Mutations at a nanobody interface with a ribonuclease P protein

The target is the ribonuclease P protein component from Porphyromonas; the sequence shown may be one domain of it.

Target sequence: MSKATFPKSQRLYLNSHKERVFSSRTGFVAYPFKVVYACGKEVDMLAPVELLVSVPKKRLKHAVDRNLVKRRTKEAYRLHKNELLAQAEKSFGLLVAFLYIGDGISSYSAIEQGVKKALRKLTEVCRSLERKEETE

Starting nanobody, numbered sequentially along the chain: QVQLQESGGGLVQPGGSLRLSCAASGSSYRFSLNGWYRQTPGNQRELVATIEDDGDTNYADSLKGRFTISRENAENTVYLQMNSLKPEDTAIYYCKYIVFKRPLRSYDYWGQGTQVTVSS

Predicted complex (target, then binder):
């Protein structure tokens, strides 16, 4: 298995980019995550997909636990992101937030299953946007 | 505000079955996630099962296919079918409802809990 990376360009950190996602009404559940996304049209995208993982204090009181979930989520993303990145590159790209909605610390297996479902759905979104992009 | 009412708990012999139900009232009709949790003496609440808006379900690994979560369309009622019950399933079972009033902000509602006791 090649070592997957998660470079800074693939992280959603710029305030203007985060505002696009925070105001978005477009998303879905892929337990243990709520996924919210926005199209990268007219955005100076740093990468085809920019991802933020948010683990609220109301879900996990202790910072060490929140960091564990973030780490597991990012690891699963690193391992499974390639099809989504390839598809997003053919369109305007996506700005994405994963919001943790689990109670307690989800196992790596549960987190991986949720991430894989999220990535499949996001890939479908990119395919839909690619078709709209071509007709405009 | 959302109010949740669990029912269906009680005393059952090992190997028996129970069907828990959770009816929600007063909900703002927005996408939500429904789940069942349980709490045994001396432990924190643990996830039993969830059902998502698209009908996908998730189960705690330890349940080995003995429990089934389902949802009745249009009634906002969630069920937990528990089969092949064992003494270790004895717990207070809680229904949980997650409402998203804002894209990245969830609100959790919990039922009062219903006791399930499996005695040999």
């Amino acid at each position: 298995m090649s070592k997957a990376t998660f470079p800074k360009s693939q992280r959603l950190y710029l305030n203007s980019h985060k505002e696009r996602v925070f105001s978005s009404r477009t998303g879905f559940v892929a337990y243990p995550f709520k996924v919210v996304y926005a199209c990268g049209k007219e955005v100076d995208m740093l990468a085809p997909v920019e991802l933020l993982v948010s683990v609220p204090k109301k879900r996990l009181k202790h910072a060490v636990d929140r960091n564990l979930v973030k780490r597991r989520t990012k690891e699963a993303y690193r391992l499974h992101k390639n099809e989504l990145l390839a598809q997003a590159e053919k369109s305007f790209g996506l700005l994405v937030a994963f919001l943790y909605i689990g109670d307690g610390i989800s196992s790596y297996s549960a987190i991986e299953q949720g991430v894989k479902k999220a990535l499949r759905k996001l890939t479908e979104v990119c395919r839909s946007l690619e078709r709209k992009e071509e007709t405009e | 505000q959302v109010q949740l009412q669990e029912s269906g708990g009680g005393l059952v012999q090992p190997g028996g079955s129970l069907r828990l139900s959770c009816a929600a009232s007063g909900s703002s009709y927005r996408f939500s996630l429904n789940g069942w949790y349980r709490q045994t003496p001396g432990n924190q609440r643990e996830l039993v099962a969830t059902i998502e808006d698209d009908g996908d379900t998730n189960y705690a690994d330890s349940l080995k296919g003995r429990f089934t979560i389902s949802r009745e369309n249009a009634e906002n009622t969630v069920y937990l079918q528990m089969n092949s019950l064992k003494p270790e399933d004895t717990a207070i079972y809680y229904c949980k409802y997650i409402v998203f009033k804002r894209p990245l902000r969830s609100y959790d509602y919990w039922g009062q809990g219903t006791q399930v006791t499996v005695s040999s």

Every structure and every outcome described here is computed by a model; none has been measured in an experiment.

The first variant carries F31I+R105E. The binder's F31, in CDR1, only grazes the target's V29, and its R105, in CDR3, only grazes the target's L99. The pair is predicted to improve binding, and it becomes the running best. Neither I31 nor E105 holds a steady contact of its own. Elsewhere in CDR3, I98 now packs against the target's I101, and the backbone of P103 hydrogen-bonds to the target's K34. One likely factor is charge: R105E swaps a positive side chain for a negative one near a target surface rich in lysine and arginine. The two mutations are not separated, so neither can be credited alone.

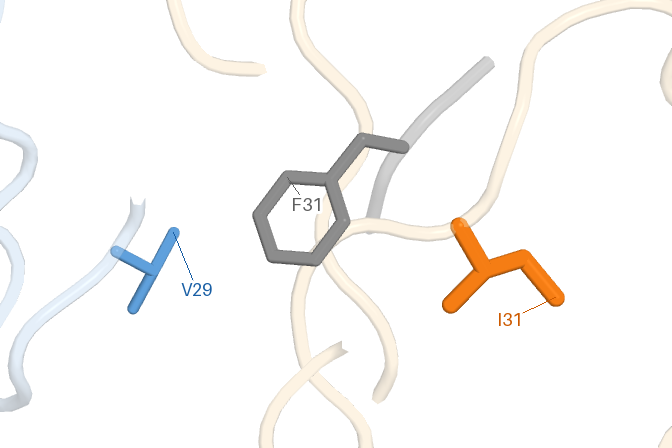
Close-up of F31I beside the target's V29, with the old side chain in gray, the new one in orange and the target's residues in blue. In every panel, a dashed line is a polar contact in that particular model; the text goes by what most predictions agree on, which may be fewer bonds.

Next comes L33P, a single mutation in CDR1. L33 packs against the target's Y31. The variant comes out level with the running best in the prediction, so the running best stays. P33 has no steady contact with the target, and CDR3 loses some contacts too, including the P103 backbone hydrogen bond to K34. The contacts alone would suggest a cost, and they don't explain why none appears.

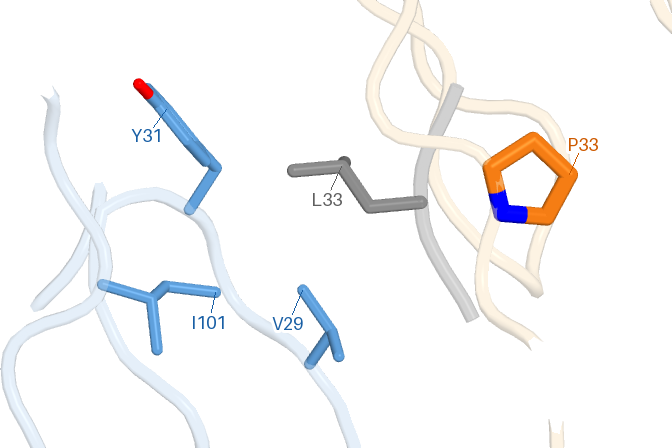
Close-up of L33P, with the target's V29, Y31 and I101.

The same CDR1 position changes again in L33S+D108E. L33 packs against the target's Y31, while D108, in CDR3, forms a salt bridge with the target's R59 and sits near the like-charged D103 of the target. This variant is computed to be strongly unfavorable and is not carried forward. The model gives no reliable placement for either new side chain, so the cause stays open. D108E keeps the negative charge, and L33S trades a greasy side chain for a small polar one, but the blame can't be divided.

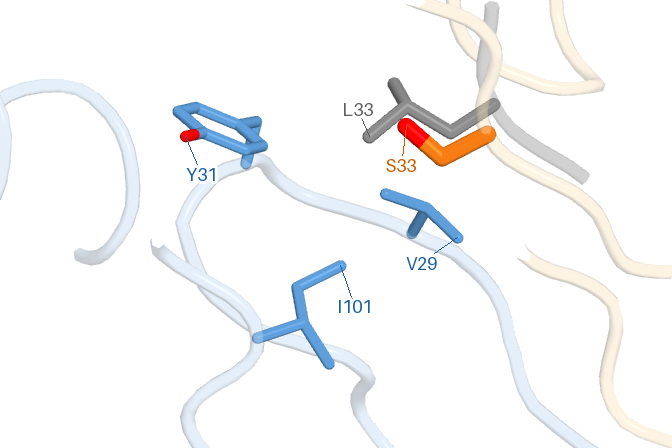
Close-up of L33S, with the target's V29, Y31 and I101.

V99T+S106T changes two CDR3 positions. V99 has no steady contact with the target. S106 hydrogen-bonds to the target's K58 through both its backbone and its side chain, and to R59 through its side chain. The variant is predicted to leave binding about where it was, and the running best stands. T106 keeps all of the serine's hydrogen bonds, probably because threonine carries the same hydroxyl group. Small gains and losses of contact elsewhere bring no net change.

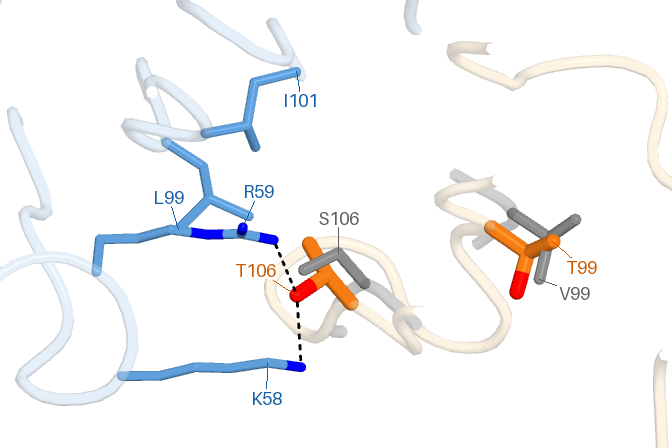
Close-up of V99T and S106T, with the target's K58, R59, L99 and I101.

I98K+F100Y also falls in CDR3. I98 packs against the target's I101, and F100 packs against the target's K34 and I101. The pair comes out far behind in the prediction, and the running best is unchanged. Neither new side chain is placed with confidence. A plausible reason is that K98 would bring a positive charge to a spot where a greasy side chain meets I101, though F100Y may contribute.

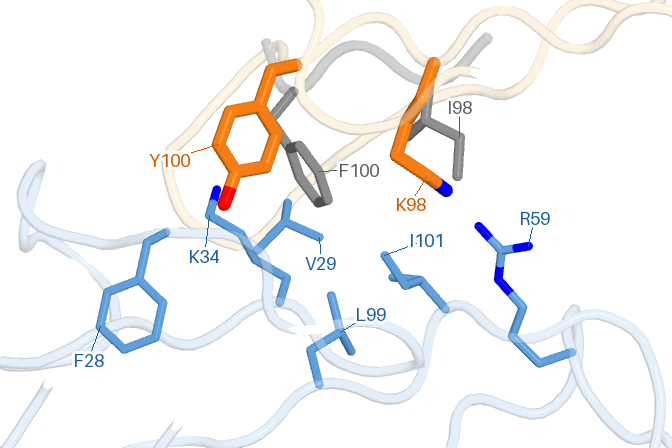
Close-up of I98K and F100Y, laid onto the earlier design's pose, with the target's F28, V29, K34, R59, L99 and I101.

S32Y is a single mutation in CDR1, where S32 just brushes the target's V29. It is computed to be neither favorable nor unfavorable, and the running best stays. Y32 does reach further, packing against both V29 and K34 of the target. Extra contact at this position evidently need not bring a predicted gain.

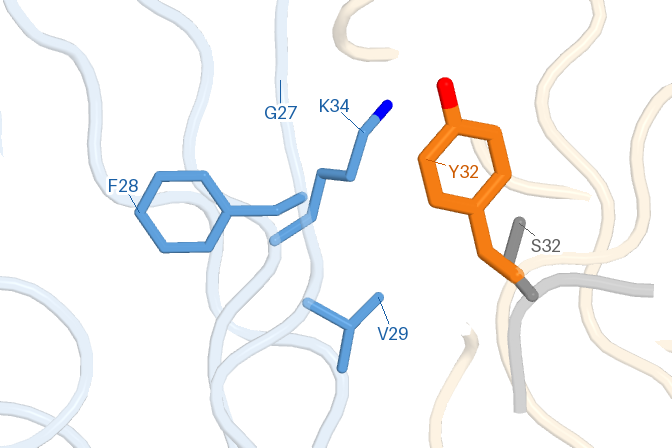
Close-up of S32Y, with the target's G27, F28, V29 and K34.

K96R+S106R puts two arginines into CDR3. K96 forms a salt bridge with the target's D103, despite sitting near the like-charged R59 of the target. S106 makes its hydrogen bonds to K58 and R59. The variant is predicted to diminish binding greatly, and it is set aside. R96 keeps the bridge to D103. R106 loses the serine's hydrogen bonds, packs against I101 and lies close to R59, so repulsion between positive charges is a likely part of the problem.

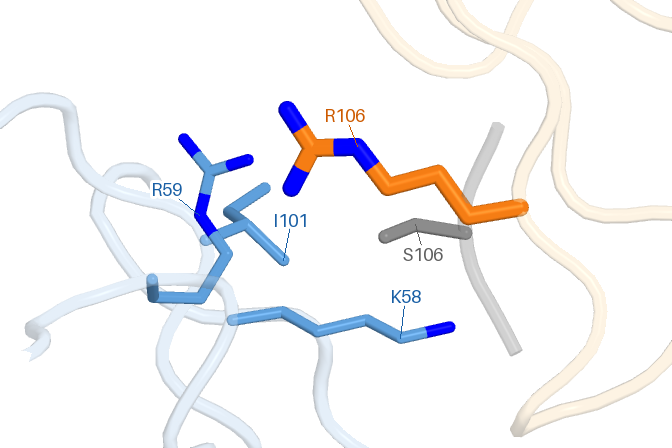
Close-up of S106R, with the target's K58, R59 and I101.

D56Q+D108N neutralizes two acids. D56, in CDR2, forms a salt bridge with the target's K117, and D108, in CDR3, forms one with the target's R59. The variant comes out behind in the prediction, and the running best holds. Q56 still hydrogen-bonds to K117 and packs against it, while N108 only skims R59. The likely reason is the loss of negative charge facing a basic surface, but the pair doesn't show which acid matters more.

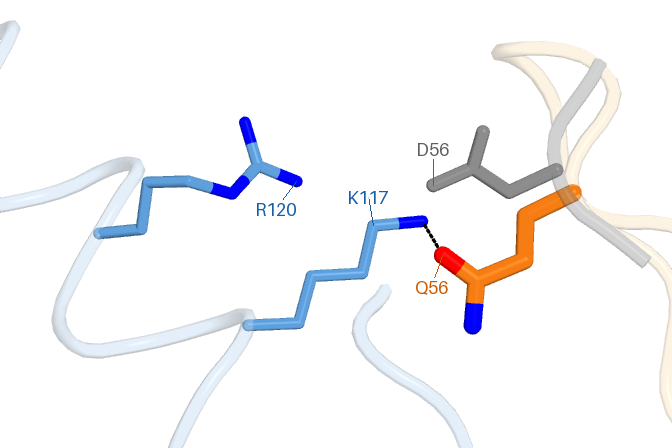
Close-up of D56Q, with the target's K117 and R120.

In D54S+L104G, both side chains shrink. D54, in CDR2, forms salt bridges with the target's K117 and K121. L104, in CDR3, packs against the target's F22, V36, A97 and L99. The prediction puts this variant about even with the running best, which stays in place. S54 and G104 keep only slight contact, while P103 picks up packing on F22 and loses other contacts. The contacts don't explain so small an effect, and one mutation may be offsetting the other.

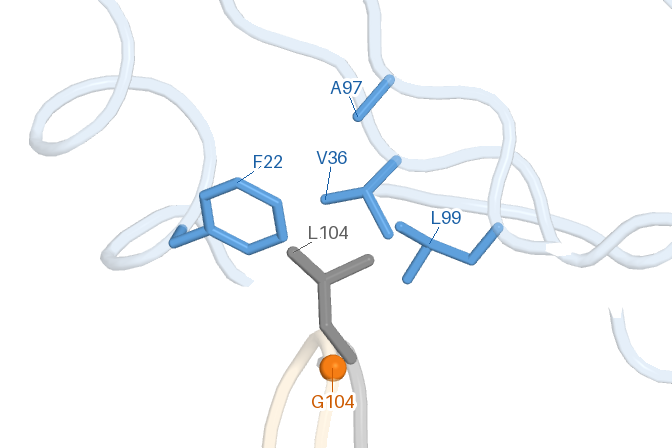
Close-up of L104G, with the target's F22, V36, A97 and L99.

S106W tests CDR3 position 106 by itself. S106 hydrogen-bonds to the target's K58 and R59. The mutation is predicted to impair binding, and it is not kept. W106 packs against P56, K58, L99 and I101 of the target and keeps the backbone hydrogen bond to K58, but the side-chain hydrogen bonds are gone. P103 and L104 also lose contacts, which suggests that the bulky ring disturbs its neighbors.

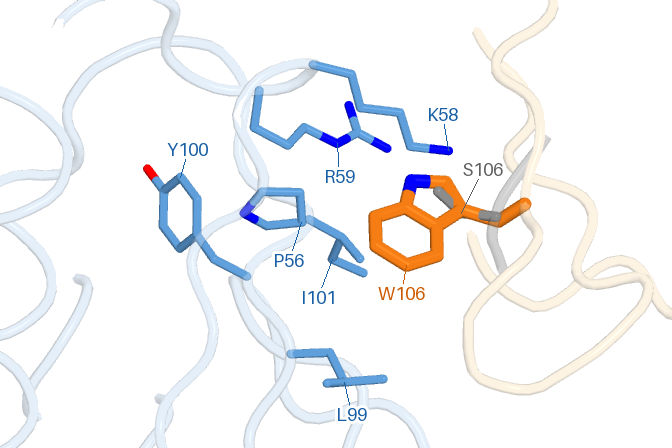
Close-up of S106W, with the target's P56, K58, R59, L99, Y100 and I101.

L104M is another single CDR3 mutation. L104 packs against the target's F22, V36, A97 and L99. The variant is predicted to boost binding and becomes the running best. M104 touches the same four residues, and its neighbor P103 now packs on F22 as well. Methionine's longer, flexible, still greasy side chain probably suits this nonpolar patch.

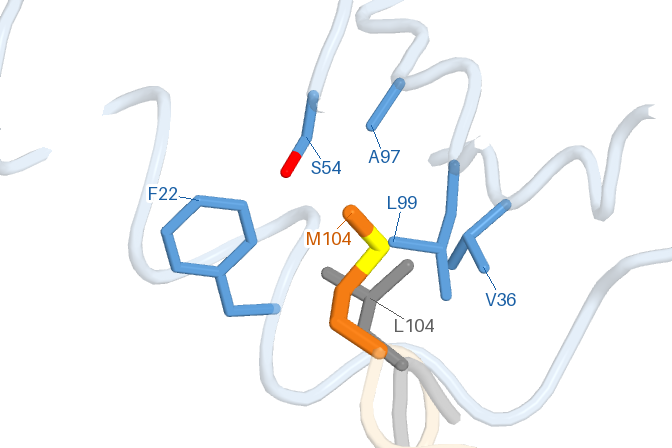
Close-up of L104M, with the target's F22, V36, S54, A97 and L99.

P103L+S106R returns to two CDR3 positions. P103 packs against the target's F22, S24 and V36, with its backbone hydrogen-bonded to K34. S106 hydrogen-bonds to K58 and R59. The pair is computed to be strongly unfavorable, leaving the running best as it was. Neither new side chain has a trustworthy position. An added positive charge near K58 and R59 is a reasonable suspect, but P103L can't be cleared.

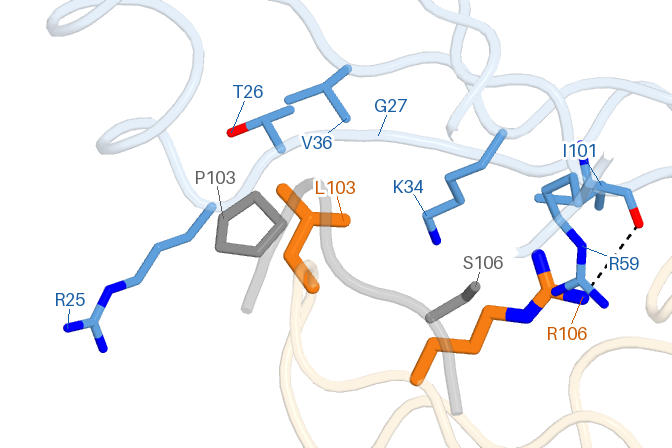
Close-up of P103L and S106R, with the target's R25, T26, G27, K34, V36, R59 and I101.

Y107E, in CDR3, replaces an aromatic side chain that only grazes the target's K58. It comes out neither ahead nor behind in the prediction, so the running best remains. E107 also just grazes K58. Although its charge is opposite to the lysine's, the contact is probably too slight to matter.

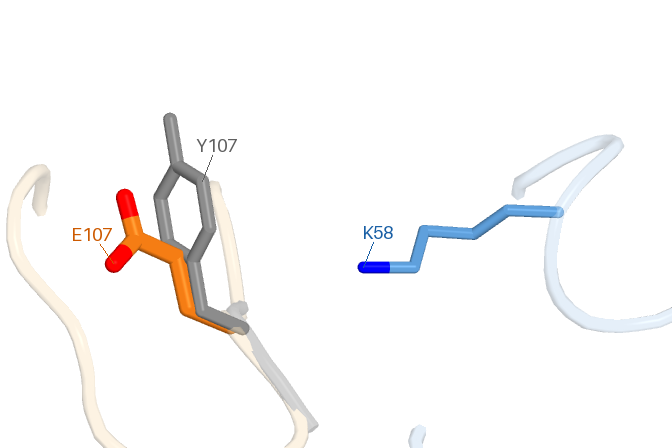
Close-up of Y107E, with the target's K58.

T50W+P103F brings in two large aromatic side chains. T50, in CDR2, packs against the target's Y31. P103 packs against F22, S24 and V36, with its backbone bonded to K34. The variant comes out far behind in the prediction and is dropped. W50 still packs on Y31, and F103 packs on V21, F22, V36 and A97. Yet M104 loses its contacts with V36 and A97, perhaps because the larger F103 crowds it out. The part played by T50W is unknown.

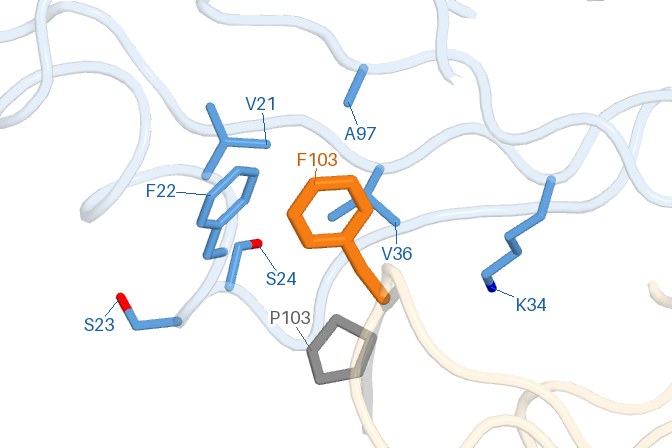
Close-up of P103F, with the target's V21, F22, S23, S24, K34, V36 and A97.

K101R+S106I lies in CDR3. K101 only skims the target's R25, and S106 holds its hydrogen bonds to K58 and R59. The pair is predicted to diminish binding, and the running best is retained. R101 makes no steady contact. I106 packs against I101 and keeps the backbone bond to K58, but its greasy side chain can't replace the serine's hydrogen bonds, a likely share of the cost.

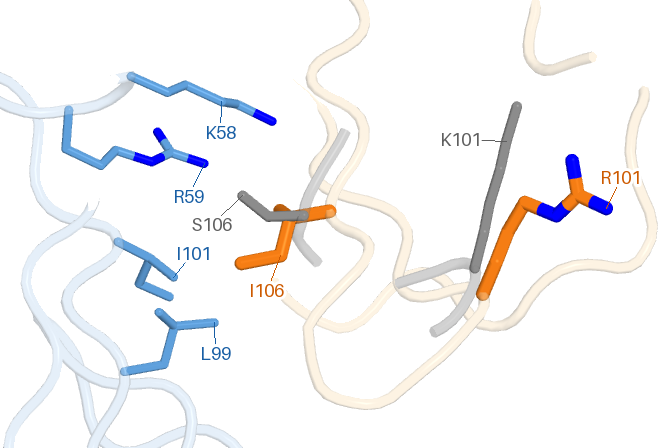
Close-up of K101R and S106I, with the target's K58, R59, L99 and I101.

S32N+K101P pairs a CDR1 mutation with a CDR3 one. S32 grazes the target's V29, and K101 grazes the target's R25. The variant is computed to be favorable and becomes the running best. N32 still only grazes V29, and P101 has no steady contact. Around them, I31 gains packing on G27 and F28, and D53 gains packing on V29, while I98 loses its packing on I101. Removing a positive charge near R25 may help, but the two mutations are not separated.

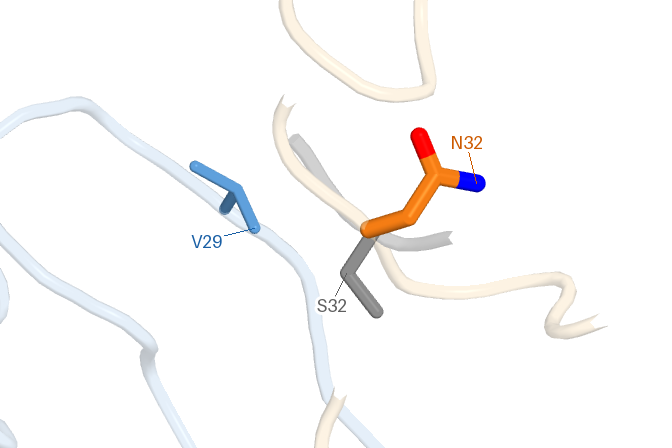
Close-up of S32N, with the target's V29.

K96L+I98Y changes two more CDR3 positions. K96 forms its salt bridge with the target's D103, and I98 lightly touches R59 and I101. The variant is predicted to impair binding severely, so it is not carried forward. Y98 packs against I101, but L96 makes no steady contact. Leucine has no charge to pair with D103, which probably contributes, even though the binder's R45 now forms a salt bridge with that residue.

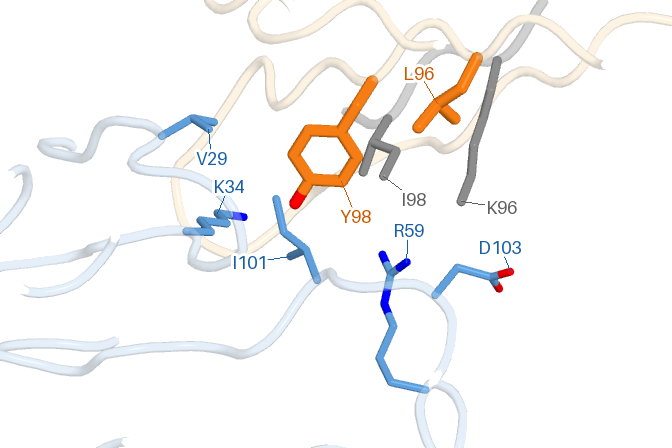
Close-up of K96L and I98Y, with the target's V29, K34, R59, I101 and D103.

The overall best is therefore the variant that added S32N+K101P. Relative to the start it carries F31I, S32N, K101P, L104M and R105E, and it is predicted to bind far better than the starting design.

Final nanobody: QVQLQESGGGLVQPGGSLRLSCAASGSSYRINLNGWYRQTPGNQRELVATIEDDGDTNYADSLKGRFTISRENAENTVYLQMNSLKPEDTAIYYCKYIVFPRPMESYDYWGQGTQVTVSS

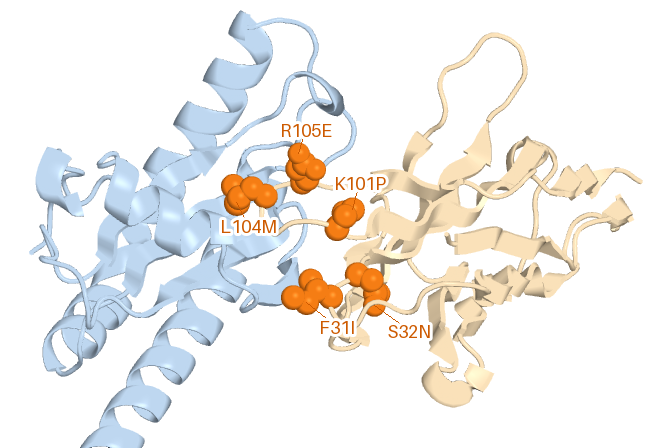
The whole final complex, with the target in pale blue, the binder in pale orange, and the side chains that differ from the start as orange spheres.

What does this target want from a binder? The predictions favor a CDR3 that combines greasy packing with well-placed polar groups. Position 104 suits a flexible, greasy side chain: methionine beats leucine there, although glycine costs little when paired with D54S. P103 is best left alone, since both larger replacements fall in strongly unfavorable pairs. Position 106 wants a small side chain with a hydroxyl group; serine and threonine serve, tryptophan alone is unfavorable, and isoleucine and arginine appear only in losing pairs.

Charge matters as well. The target's K117, K121 and R59 favor acids at E52, D54, D56 and D108, though D54 looks less critical, and the cost of neutralizing D56 and D108 is known only for the two together. At position 96, a positive side chain can pair with the target's D103. Fewer positive charges at 101 and 105 go with predicted gains, but only within pairs. I98 and F100 are safest kept, again on evidence from pairs alone.

Positions 32 and 107 tolerate change, and 33 accepts proline. The main things to avoid are added positive charge near K58 and R59, and bulk at 103 or 106. New contacts are no guarantee either, because several variants gain packing without any predicted benefit.